Nanobody design against a putative transcriptional regulator from Desulfovibrionaceae

Target sequence (possibly a single domain of the protein): MQSSIPTNLTHLSRQERLRIWMQRKGITFTALARELDVTPNAVSKLCHQSTMPTRRHAALLGLGVPVELLPTPCDLKTGPKPRVQQSQPE

Starting nanobody: QVQLVESGGGLVQPGGSLRLSCAASRSLSRVIRMGWYRQAPGKERESVASHITLLGSEYADSVKGRFTISRDNAKNTVYLQMNSLKPEDTAVYYCTTLRADEVEPSWGQGTQVTVSS

The site was a mostly helical patch on the target, combining nonpolar W21, I27, A31, L32, L36, A58, A59 and L63 with charged K25, E35 and R55 and two glycines, G62 and G64. The binder met it through R30, I32 and R33 in CDR1, positions 52 to 55 in CDR2, and V103 in CDR3. Numbering is sequential along each chain, not an antibody scheme, and every replacement is in the binder. All structures and binding effects here were computed, and none was measured experimentally.

Step 1. I32W+R33V changed two CDR1 residues: I32 lay against target A59, G62 and L63, and R33 hydrogen-bonded to the target G62 backbone. Predicted binding was much weaker, and no reliable complex emerged. Tryptophan may have been too large, or valine may have cost the hydrogen bond.

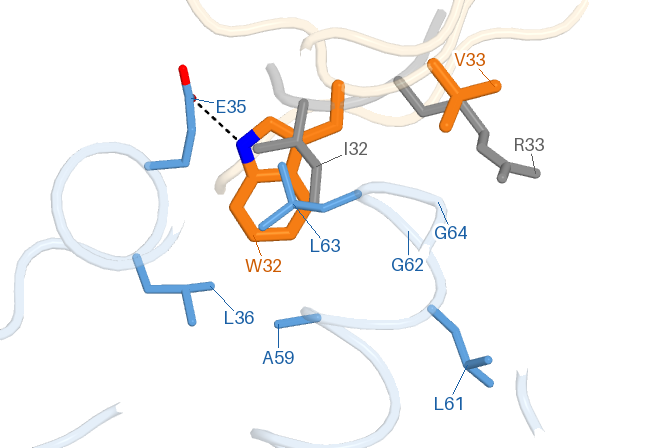
I32W+R33V near target A59, G62 and L63, with old side chains gray, new ones orange and target residues blue. Here and below, any dashes link polar atoms that lie close in one sampled model; the text follows the consensus of the predictions, so the two can differ.

Step 2. L55F put a ring in place of the CDR2 leucine touching target K25, I27 and G64. Predicted affinity decreased sharply, and the binder could not be placed with confidence. A rigid, flat ring probably fitted that space less well than branched leucine.

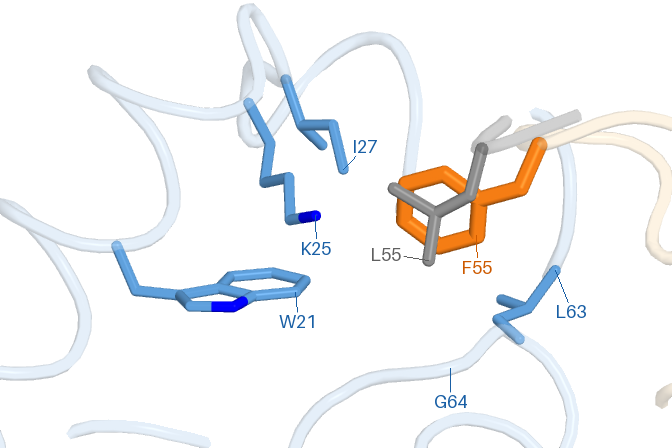
L55F with target W21, K25, I27 and G64.

Step 3. I52Y enlarged a residue whose only partner was target L63. Predicted binding was essentially unchanged, so the starting design stayed. Tyrosine reached target G62 and G64 as well, but binder R33 lost its hydrogen bond to G62, and the two effects may have cancelled.

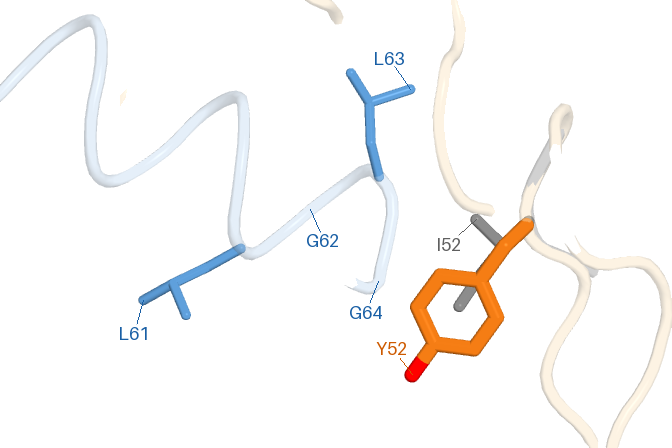
I52Y beside target G62, L63 and G64.

Step 4. I52T+L98F altered the contact with target L63 and a CDR3 leucine that only grazed target A58 and G62. The pair came out far behind in the prediction, with no dependable binding mode. Small, polar threonine may have covered L63 poorly, though neither replacement was isolated.

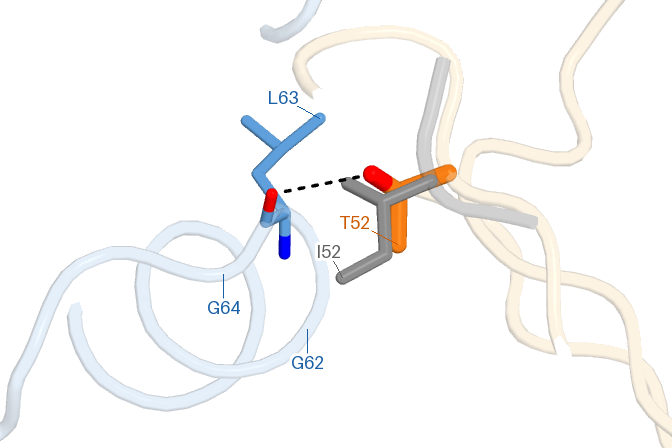
I52T with target G62, L63 and G64.

Step 5. L54M replaced a leucine nestled among target I27, A31, L32, E35 and L63. This was predicted to weaken binding greatly, and the placement became uncertain. Methionine is also nonpolar, so the pocket seemed to require a particular shape too.

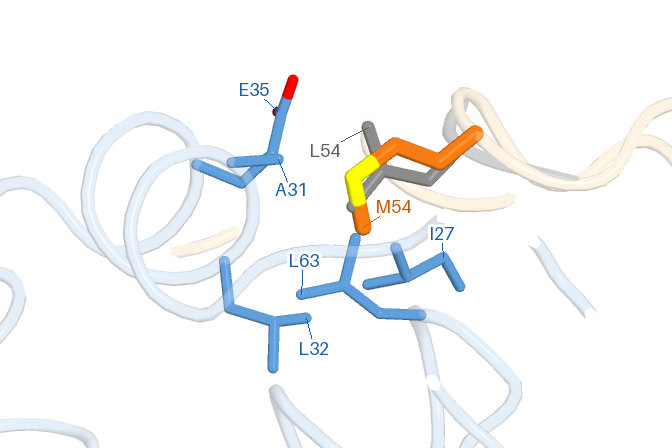
L54M among target I27, A31, L32, E35 and L63.

Step 6. I32L+I52T changed two isoleucines that both touched target L63, with I32 also meeting A59 and G62. The variant was expected to be a much weaker binder and had no trustworthy pose. Disturbing two contacts around L63 may have loosened the whole patch.

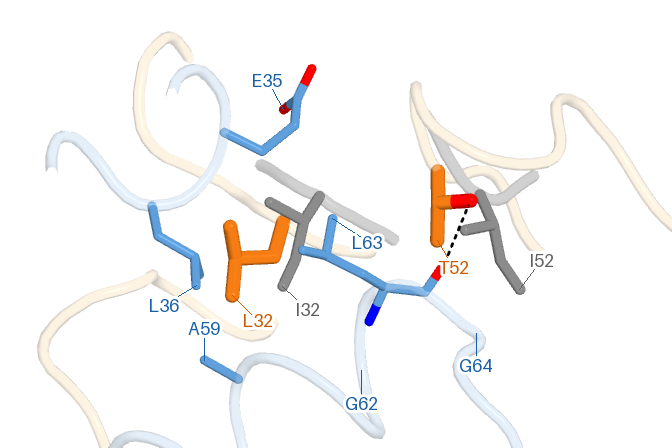
I32L+I52T around target A59, G62 and L63.

Step 7. L54Q brought an amide to the leucine's place between target I27, A31, L32, E35 and L63. Predicted affinity fell steeply, again without a credible complex. Burying a polar group is costly, and glutamine, like methionine, lacks leucine's compact fork.

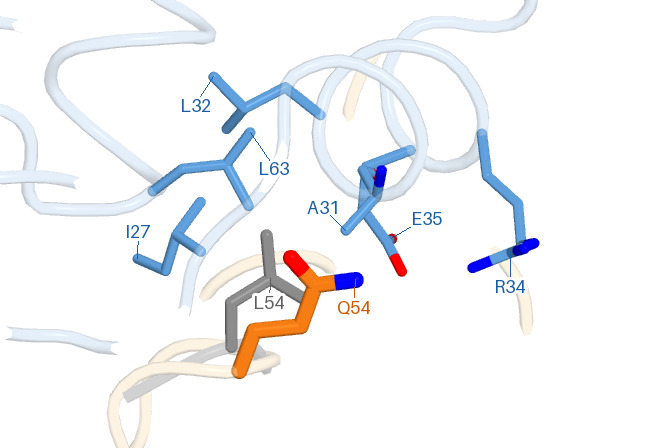
L54Q, laid onto the earlier design's pose, with target I27, A31, L32, E35 and L63.

Step 8. R33N shortened the arginine that rested on target G62 and hydrogen-bonded to its backbone. Predicted binding was stronger, and this became the best design so far. N33 kept the hydrogen bond, although neither it nor binder I32 pressed against G62 any longer. The contacts do not explain the gain, but a shorter side chain may give up less freedom on binding.

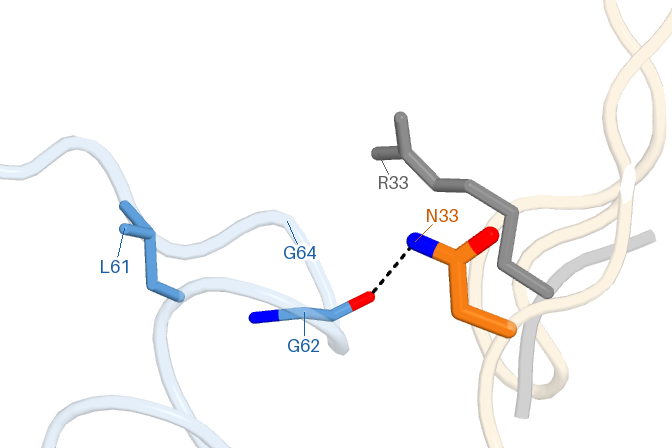
R33N near target L61, G62 and G64.

Step 9. L55F was tried on the N33 design, where the leucine still touched target K25, I27 and G64. Predicted binding was far weaker, with no convincing pose. Seeing this in two backgrounds suggested a local problem with the ring.

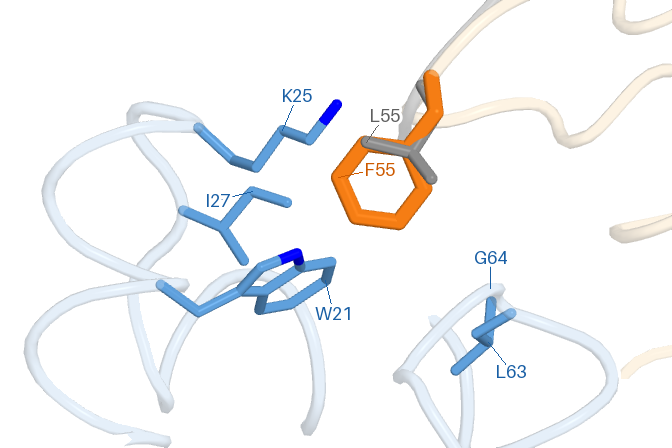
L55F beside target W21, K25, I27 and G64.

Step 10. I52L+E104M changed the residue on target L63 and a CDR3 glutamate with no consistent target contact. The variant came out behind in the prediction. L52 still touched L63 and M104 found no steady partner, leaving the decline unexplained.

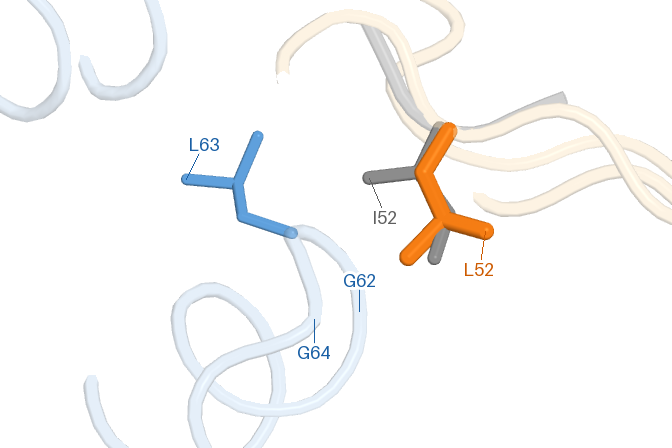
I52L next to target G62, L63 and G64.

Step 11. I32L+L55Y replaced the isoleucine on target A59 and L63 and the leucine on target K25, I27 and G64. Predicted affinity decreased greatly, and the complex was poorly defined. That fitted the trouble with rings at binder position 55, though I32L may have contributed.

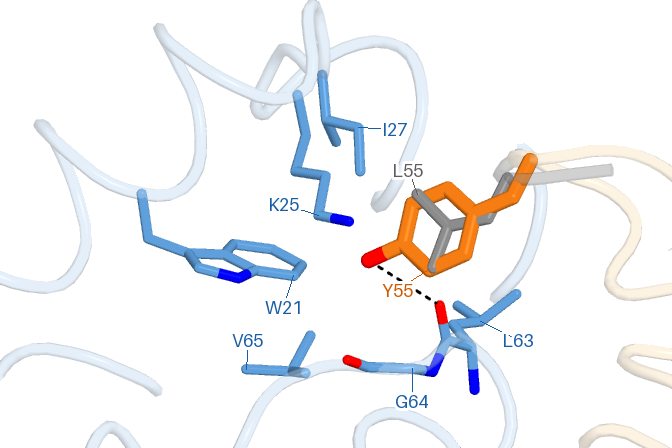
L55Y with target W21, K25, I27 and G64.

Step 12. I32Y+I52Y put tyrosines in place of two isoleucines touching target L63, the first also touching A59. The pair was predicted to strengthen binding and was carried forward with N33. Y32 covered target E35, A59, G62 and L63, while Y52 covered G62, L63 and G64. Binder L55 gained target W21, and binder T53 largely let go of E35. Glycines leave backbone exposed, which may suit flat rings. I52Y alone had been neutral, but in the R33 background, so the credit could not be divided.

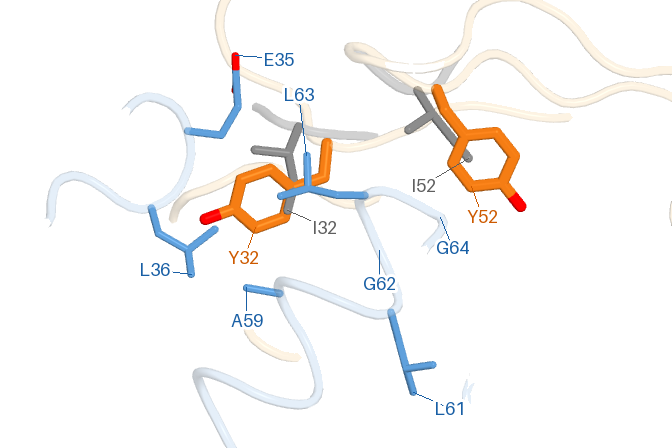
I32Y+I52Y over target E35, A59, G62, L63 and G64.

Step 13. Y52V removed the ring spanning target G62, L63 and G64. Predicted binding was much weaker, and no reliable pose remained. Valine was probably too short to cover that stretch.

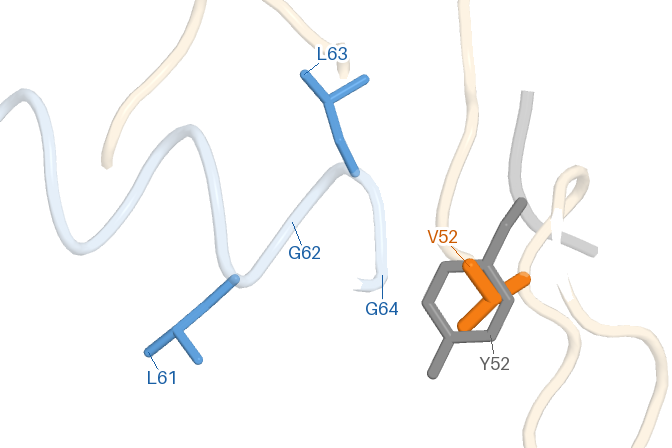
Y52V facing target G62, L63 and G64.

Step 14. N33L+T53H changed the hydrogen-bond partner of target G62 and a threonine that only brushed target E35. The variant fell far behind in the prediction, with its placement unresolved. Leucine's side chain cannot hydrogen-bond and histidine adds bulk, so either could have been responsible.

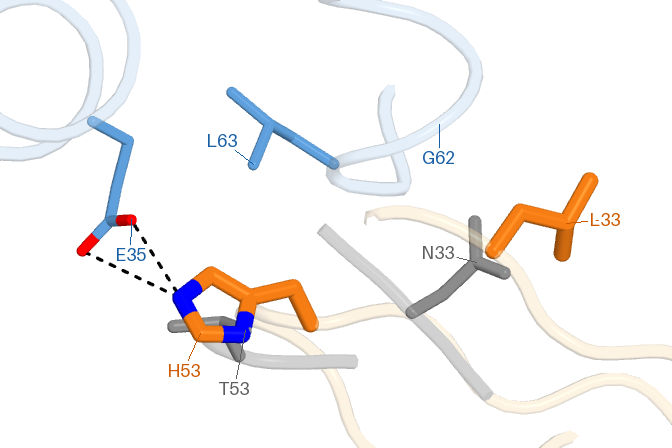
N33L+T53H near target E35, G62 and L63.

Step 15. Y32F+Y52N altered both tyrosines, which together covered target E35, A59, G62, L63 and G64. Predicted affinity dropped sharply, and the model gave no dependable complex. Losing the ring at position 52 was a plausible cause, given Y52V, but the missing hydroxyl at 32 may also have mattered.

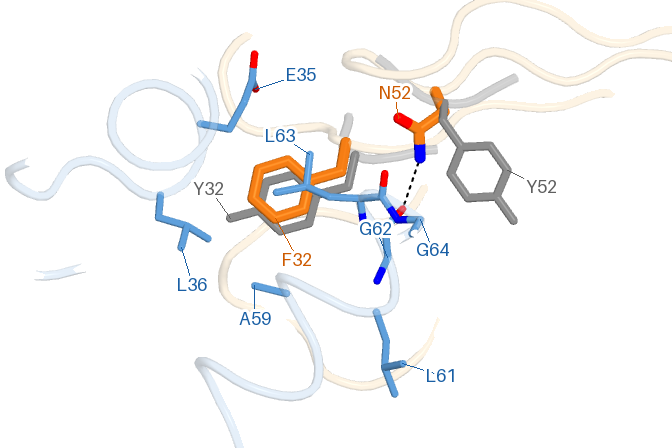
Y32F+Y52N with target E35, A59, G62, L63 and G64.

Step 16. T53V+L98F replaced two marginal contacts, the threonine near target E35 and the leucine near target A58 and G62. This was expected to be a much stronger binder and became the best design so far. The pose shifted: V53 settled against E35, F98 lay across A58, A59 and G62, and binder R30 gained a hydrogen bond to the target R34 backbone. Both replacements probably added nonpolar contact, though their shares were unknown. L98F had also been in step 4, so that loss likely came from I52T or the different background.

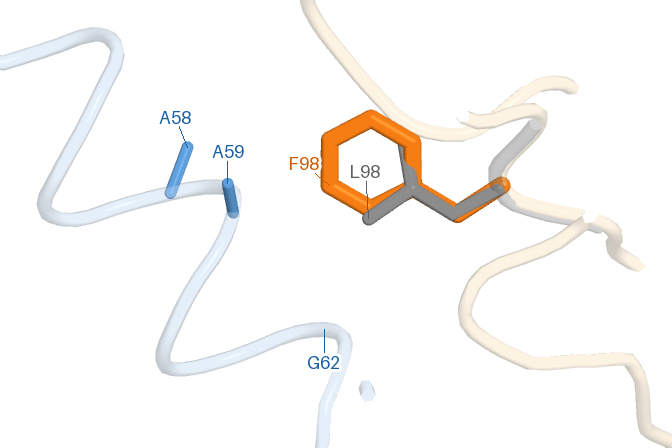
L98F with target A58, A59 and G62, the old binder laid onto the new pose.

Step 17. Y32F+Y52K changed Y32, now touching target E35, L36, A59, G62 and L63, and Y52, on target G62, L63 and G64. Predicted binding was weaker. F32 kept all its partners, but K52 reached only G64, and binder R30 lost its bond to target R34. Reduced coverage at position 52 seemed the likelier cause, without being isolated.

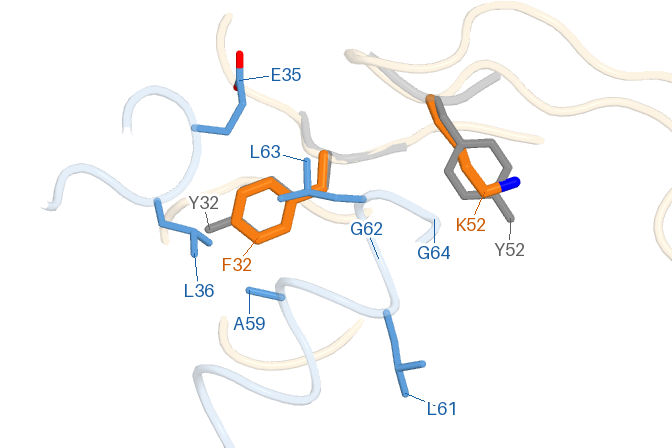
Y32F+Y52K around target E35, L36, A59, G62, L63 and G64.

Step 18. Y32L+L54I changed the tyrosine bridging target E35 and L36 to A59, G62 and L63, and the leucine among target I27, A31, L32, E35 and L63. Predicted affinity decreased greatly. The new leucine missed E35 and L36, and I54 missed A31. Binder R30 lost both backbone hydrogen bonds, and binder F98 lost target A59, suggesting that poorer local fit unsettled the wider interface.

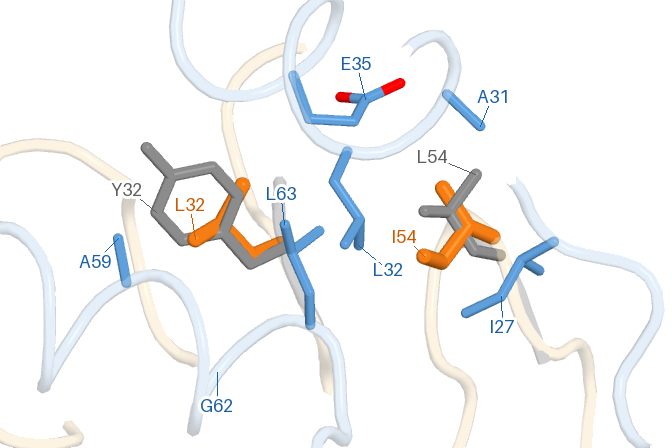
Y32L+L54I with target I27, A31, L32, E35, A59, G62 and L63.

Step 19. Y32Q+L55P replaced the same tyrosine and the leucine touching target W21, K25, I27 and G64. The pair was predicted to weaken binding severely, leaving no credible pose. Glutamine gave up the ring's broad surface, and proline may have distorted CDR2.

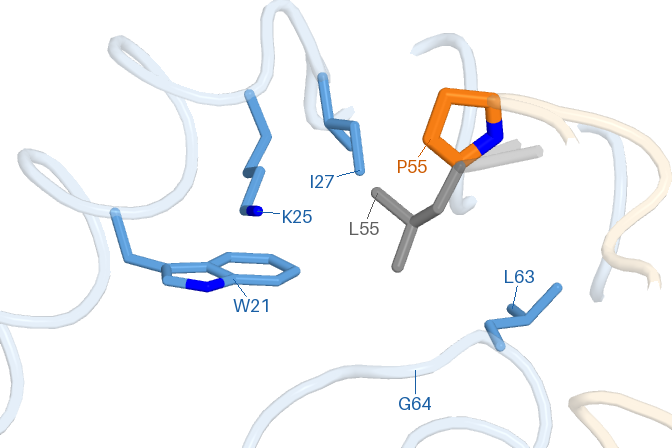
L55P, laid onto the earlier design's pose, with target W21, K25, I27 and G64.

The best design overall came from step 16 and carried I32Y+R33N+I52Y+T53V+L98F. Its interface was modelled with confidence, and its predicted binding was much stronger than the starting design's.

Final nanobody: QVQLVESGGGLVQPGGSLRLSCAASRSLSRVYNMGWYRQAPGKERESVASHYVLLGSEYADSVKGRFTISRDNAKNTVYLQMNSLKPEDTAVYYCTTFRADEVEPSWGQGTQVTVSS

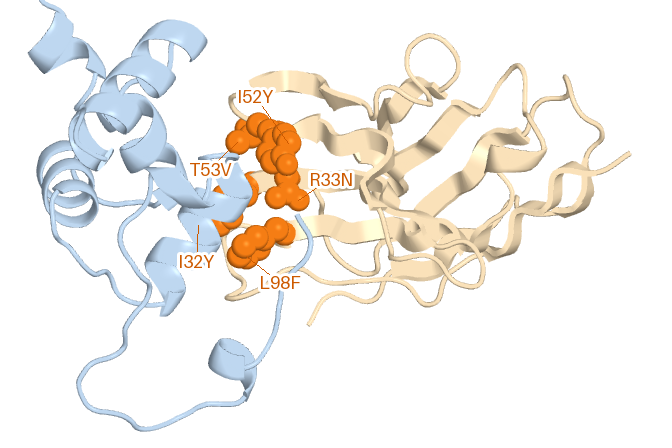
The whole final complex, with the target pale blue, the binder pale orange and side chains that differ from the start as orange spheres.

For this target, the predictions favored two CDR2 leucines: binder L54 in the pocket formed by target I27, A31, L32, E35 and L63, and binder L55 against target W21, K25, I27 and G64. They favored aromatic cover over the target's A58 to G64 stretch, supplied by binder Y32, Y52 and F98, with a small nonpolar V53 beside target E35. These four arrived in pairs, so their individual value was less certain. The hydrogen bonds went to target backbone, from binder N33 to G62 and binder R30 to R34 and E35. Binder V103 on target R55 and framework Y37 on target P89 completed the interface but were never varied.

The predictions argued against methionine or glutamine at binder position 54, rings at 55, and shrinking the tyrosine at 52. Isoleucine at 54, proline at 55, tryptophan, leucine or glutamine at 32, and nonpolar residues at 33 also looked unfavorable, though each was tried only alongside another replacement.